Reshaping a minibinder against a flavin reductase family protein

A leucine on a loop of the target, a flavin reductase family protein from Hyphomicrobiales, offered a hydrophobic foothold that two helices of a 70-residue minibinder shared. All structures and outcomes here came from computation rather than experiment.

Target sequence: MACTSQDFRLAMRRFPAGVAIVAAGARPYRAGMTATAICSLSADPPQVLVCLNQRAMTTRTIGQCRRFSINLLNTGQLPLARIFAGLEGEAAGEEKFCTGAWRDGSSGAPILIDAVLTLECALVTSYAASTHNIVIGKVLDIPGYAAEDALLYRSGAFGRWADLASPQQHFI

Starting binder: SNLTDEEKKEKLKKKVIRIIKNAKEKYGDSERKFLDEYLSKFLDIYDNGTLKELEDEFKEIAYFFIVVLN

Backbone model:
Amino acid sequence: MACTSQDFRLAMRRFPAGVAIVAAGARPYRAGMTATAICSLSADPPQVLVCLNQRAMTTRTIGQCRRFSINLLNTGQLPLARIFAGLEGEAAGEEKFCTGAWRDGSSGAPILIDAVLTLECALVTSYAASTHNIVIGKVLDIPGYAAEDALLYRSGAFGRWADLASPQQHFI
Amino acid sequence: SNLTDEEKKEKLKKKVIRIIKNAKEKYGDSERKFLDEYLSKFLDIYDNGTLKELEDEFKEIAYFFIVVLN
Repeated sequence: MACTSQDFRLAMRRFPAGVAIVAAGARPYRAGMTATAICSLSADPPQVLVCLNQRAMTTRTIGQCRRFSINLLNTGQLPLARIFAGLEGEAAGEEKFCTGAWRDGSSGAPILIDAVLTLECALVTSYAASTHNIVIGKVLDIPGYAAEDALLYRSGAFGRWADLASPQQHFI
Repeated sequence: SNLTDEEKKEKLKKKVIRIIKNAKEKYGDSERKFLDEYLSKFLDIYDNGTLKELEDEFKEIAYFFIVVLN
């Protein structure tokens, strides 16, 4: 007896996720893709992982440059999530970066200005698994934080975080 | 709005055909099979369903792109 792909996809919709863009490369050959499969791996050394499709240009670019950024989106950056997921049209590679405000990070990776969180990573290793790579990165720098609400995604809908109600919310 | 439901459906259909075609050129046989299944279901709803049903199916396609495909 085996879980079907459809059963799996329906079940996984229940996991809320932060929405990020993983970016790599340098002008004029930058690449980036929307990602939700991001995990804190280790605090010491500071490491993260992200699961990226093996065939994505971004995944290849990370392998070549050995540097990448993870850019957690704020709620106002929803249009970037769609563009970098391939949901809005024809933009590919460098063209996607015409939307959003990007600068070169100290690592050489592109970083998104006003992202909720930006991580600059060095590639540690990558494991091929089915259709994706498990990409492990050592966090080299955290260039900034923004106070805006993180963009969340659950069950086909974008949203924002809301704390559970408490009496102290009314007095701060 | 200034667009009818039929005009909105046609606009969405053109968008979905384009994004699925682009994805099929990038990805392997496993992903192409899913993309074909999504397109087939989407087009059936286009022919037989409401704008709301079509928009709901687009949300399923978007979920696949954002969470599963990437």

That leucine, Leu87, met the binder's Ile19 in helix 1 and Ala62, Phe65 and Ile66 in helix 3. Binder Tyr63 lay against target Arg13 and Tyr153, while the binder's last residues hydrogen-bonded to target Asn53 and His132. The starting binder served as the first working design.

The first trial replaced Lys26 with Met, Glu60 with Gly, Ile66 with Leu and Leu69 with Gln, and the predicted grip loosened sharply. Glu60 had formed a salt bridge with target Arg13, which glycine cannot make, and Ile66 had touched Leu87, Tyr153 and Phe158. The variant could not be placed reliably, leaving the cause open.

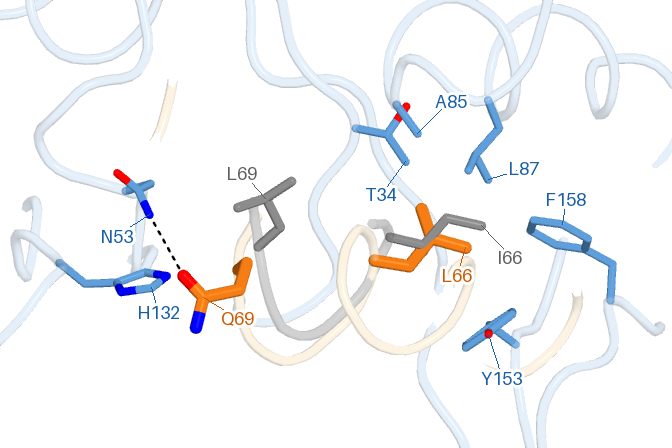
Ile66 to Leu and Leu69 to Gln near Asn53, Leu87 and Tyr153, with old side chains gray, new ones orange and target residues blue. These views use one predicted model apiece and draw its polar contacts as dashes; some don't hold up in repeat predictions, and the text doesn't count them.

After Ile19 to Tyr, Gly28 to Asp, Ala62 to Tyr and Ile66 to Ala, the binder was predicted to bind far more loosely. Three of these positions had rested on target Leu87. Two added rings and a shortened side chain may have spoiled that fit, although the pose was too uncertain to tell.

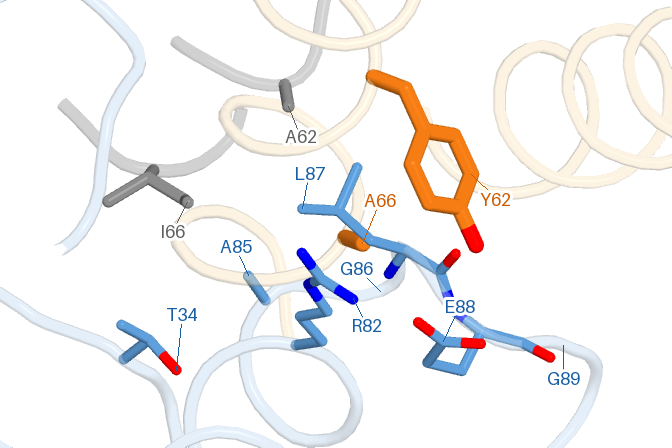
Ile66 to Ala and Ala62 to Tyr, overlaid on the earlier pose, near target Ala85, Gly86 and Leu87.

Introduced into the working design, Asp29 to Glu and Glu60 to Tyr produced a large loss in computed binding. Loop position 29 stayed clear of the target, while neutral Tyr60 only grazed Arg13, suggesting that the lost salt bridge mattered. Contacts with target Ser5, Arg9 and Asn53 also disappeared elsewhere.

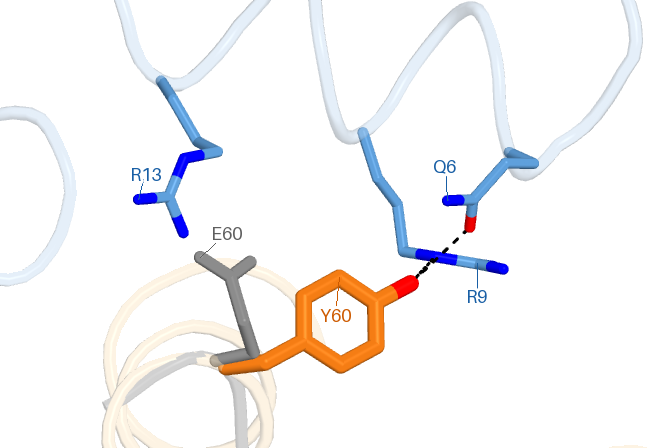
Glu60 to Tyr beside target Gln6, Arg9 and Arg13.

The verdict on Glu31 to Trp with Ala62 to Leu was essentially unchanged predicted binding. In its loop, Trp31 traded a hydrogen bond to target Asn53 for packing against Asn53, Thr131 and His132, perhaps an even exchange. Leu62 still touched Leu87. Neither replacement was kept.

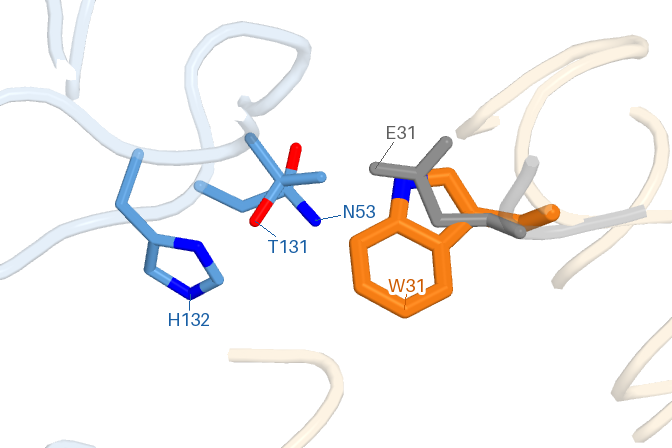
Glu31 to Trp beside target Asn53, Thr131 and His132.

With Ile19 to Arg, Lys59 to Leu, Glu60 to Asp and Tyr63 to Arg, modelled binding went down steeply. No dependable pose emerged. Positive charges where the binder had met hydrophobic Leu87 and positive Arg13 of the target were plausible liabilities.

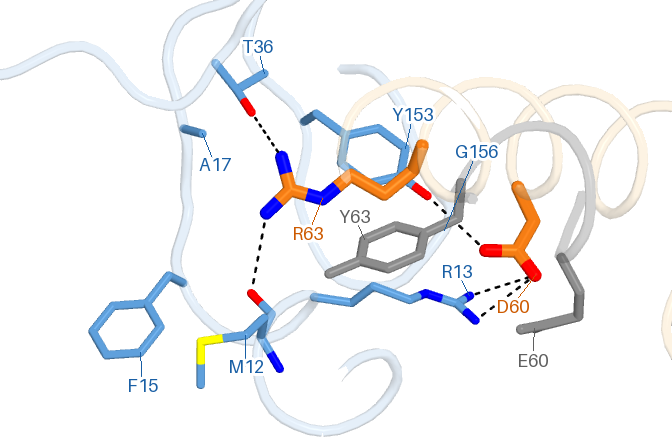
Tyr63 to Arg and Glu60 to Asp near target Met12, Arg13 and Tyr153.

The predicted grip of a variant carrying Tyr27 to Phe, Glu60 to Asp, Tyr63 to Leu and Ile66 to Val loosened greatly. Its placement was uncertain, but smaller side chains at 63 and 66 may have covered target Tyr153 poorly. Leucine also lacks tyrosine's hydrogen-bonding hydroxyl.

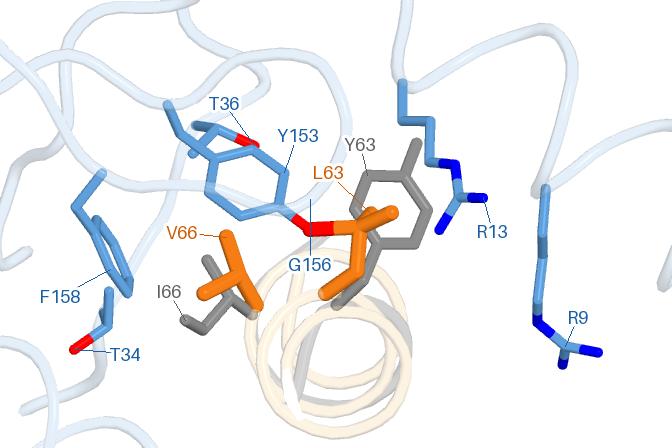
Tyr63 to Leu and Ile66 to Val near target Arg13, Tyr153 and Phe158.

After Ile66 to His and Leu69 to Asn, the binder was expected to bind much more weakly. Both put polar groups in place of hydrocarbon near the end of helix 3, where Ile66 had met a largely hydrophobic patch. Without a trustworthy pose, that mismatch remained only a possible explanation.

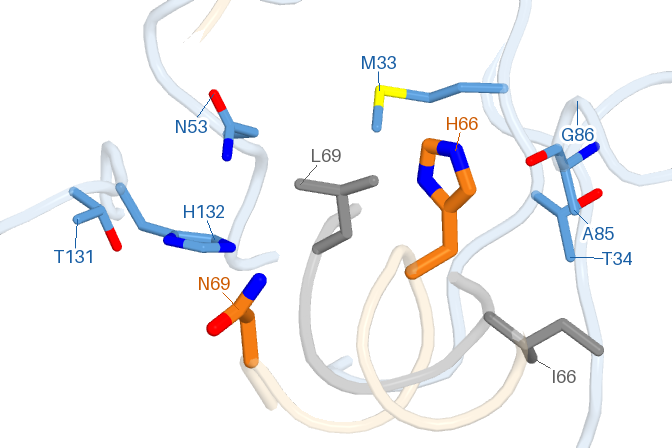
Ile66 to His and Leu69 to Asn near target Thr34, Asn53 and His132.

Lys26 to Glu and Phe65 to Ile together produced a gain in predicted binding. Lys26, in helix 1, had sat near the target's like-charged Lys96; Glu26 instead touched Ala56 and hydrogen-bonded to the Met57 backbone. Ile65 kept Leu87 but let go of Gly86. Relief of repulsion may have helped, though neither replacement was tested alone. Both entered the working design.

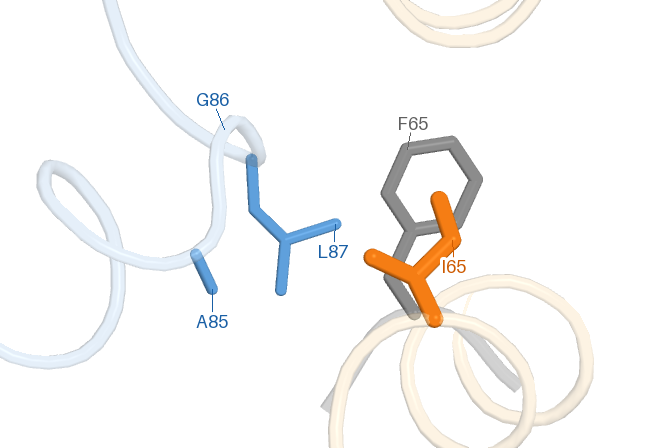
Phe65 to Ile beside target Ala85, Gly86 and Leu87.

The computed verdict on Tyr27 to Phe with Phe58 to Ile was little change in binding. Phe27 lay against target Asn53, Arg55 and Ala56 just as tyrosine had, suggesting that the hydroxyl was dispensable. Position 58 made no lasting contact either way. The pair was set aside.

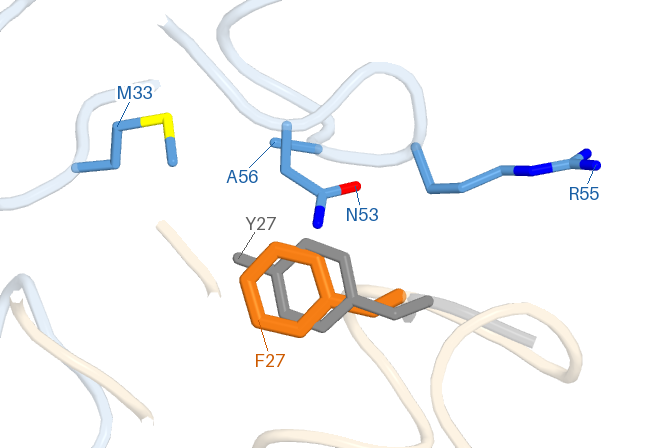
Tyr27 to Phe beside target Asn53, Arg55 and Ala56.

With Ile19 to Met and Val68 to Phe, predicted binding went up. Met19 simply retained Leu87. Near the end of helix 3, valine had packed against target Arg9 alone, whereas Phe68 also reached Phe8 and Met12, plausibly filling hydrophobic space. Binder Asn22 gained hydrogen bonds to the backbone of target Gly86 and Gly89. Both replacements were carried forward.

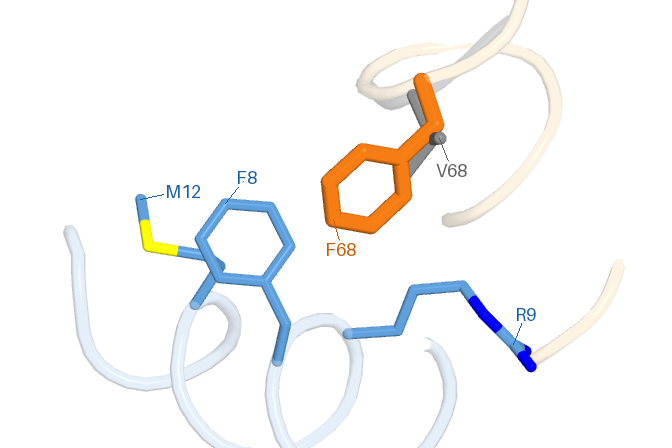
Val68 to Phe beside target Phe8, Arg9 and Met12.

Under Arg18 to Leu and Ser30 to Asp, the modelled grip neither tightened nor loosened appreciably. Helix 1 gave up its salt bridge to target Glu90, though Leu18 touched Gly89 and Glu90, while Asp30 in the loop formed one with Arg55. These effects may have cancelled, and the working design stood.

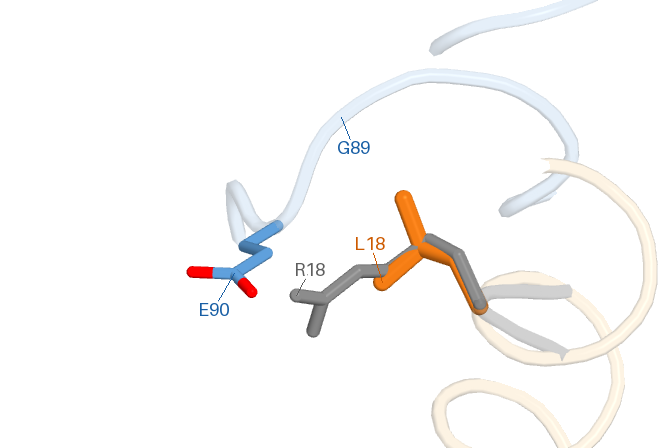
Arg18 to Leu beside target Gly89 and Glu90.

After Met19 back to Ile, Ser30 to Asp, Glu31 to Phe and Glu60 to Asp, the binder was predicted to bind more tightly. Asp30 paired with target Arg55, this time with Arg18 retained, and both Asp30 and Phe31 rested on Thr131. Asp60 restored the Arg13 salt bridge, which Glu60 had by then lost. Ile19 still met Leu87, although binder Asn22 lost its hydrogen bonds. All four were adopted, with no way to divide the credit.

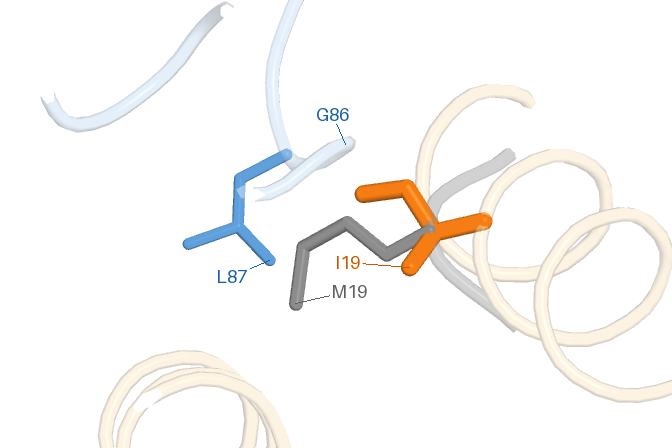
Met19 to Ile beside target Gly86 and Leu87.

Introduced together, Glu26 to Gln, Asp30 to Lys, Ala62 to Trp and Ile66 to Leu produced a large predicted loss in binding. Gln26 dropped the hydrogen bond to target Met57, and Lys30 could not pair with Arg55. Trp62 shifted to Arg82, Ala85 and Glu88, and Leu66 toward Thr34 and Phe158. Both thus left Leu87, and their new contacts apparently did not compensate.

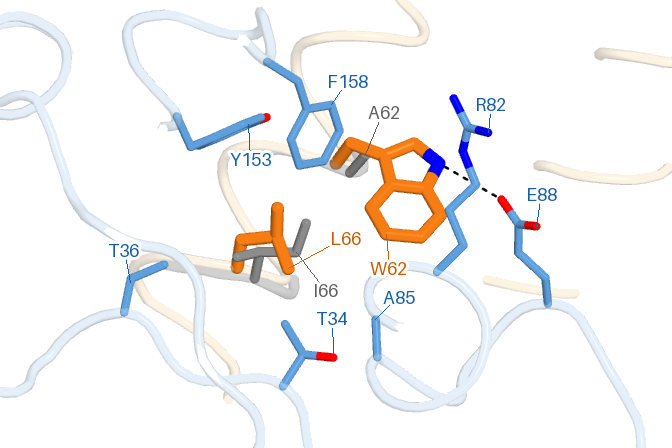
Ile66 to Leu and Ala62 to Trp near target Thr34, Arg82, Glu88 and Phe158.

The verdict on Phe58 to Leu with Phe68 to Ala was reduced predicted binding. Phe58 had only brushed the target. Ala68 kept the backbone hydrogen bond to His132 but lost Phe8, Arg9 and Met12, supporting the inference that this patch favored a large side chain.

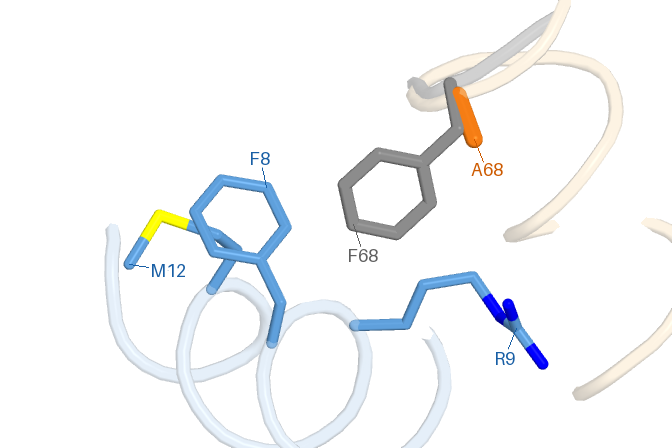
Phe68 to Ala beside target Phe8, Arg9 and Met12.

With Arg18 to His, Tyr63 to Trp, Phe64 to Val and Leu69 to Gln, computed binding fell sharply. His18 lost the salt bridge to target Glu90, while Val64 still touched Arg9. Trp63 stayed against Arg13 and Tyr153 but lost the hydrogen bonds to Met12 and Tyr153, and position 69 lost its bond to Asn53. Any of these losses could have contributed.

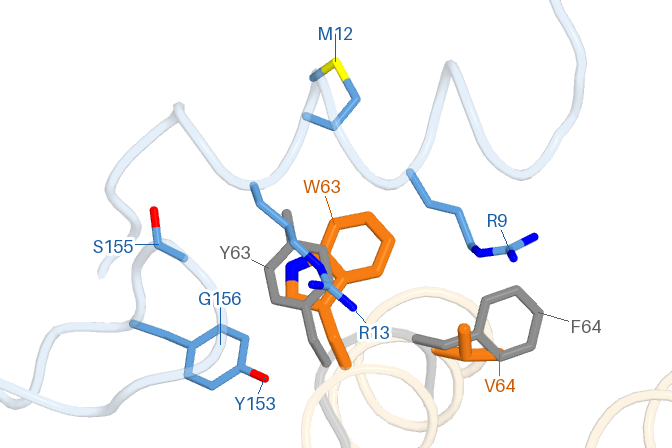
Tyr63 to Trp and Phe64 to Val near target Arg9, Met12, Arg13 and Tyr153.

The best design overall came from the twelfth trial and carried Lys26 to Glu, Ser30 to Asp, Glu31 to Phe, Glu60 to Asp, Phe65 to Ile and Val68 to Phe. It was predicted to bind far better than the start, with a confidently modelled interface.

Final binder: SNLTDEEKKEKLKKKVIRIIKNAKEEYGDDFRKFLDEYLSKFLDIYDNGTLKELEDEFKDIAYFIIVFLN

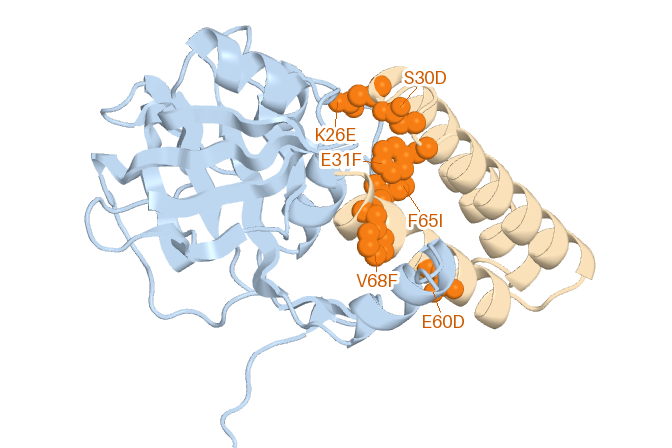
The final complex, with the target pale blue, the binder pale orange and side chains differing from the start as orange spheres.

The predictions favored a binder anchored by helix 3, with Tyr63 against target Arg13 and Tyr153, a large hydrophobic side chain at 68 over Phe8 and Met12, and Leu69 and Asn70 hydrogen-bonding to Asn53. Target Leu87 suited aliphatic side chains at binder positions 19, 62, 65 and 66. Around this core, the favored design placed acids at 30 and 60 facing target Arg55 and Arg13, Arg18 facing Glu90, Glu26 at the Met57 backbone, and rings at 27 and 31.

The predictions argued against removing the acid at 60, placing lysine at 26 or 30, putting bulky rings at 62, or shrinking Phe68. Every variant that replaced Tyr63, Ile66 or Leu69 fared far worse, making them positions to preserve, although each was only ever changed alongside others.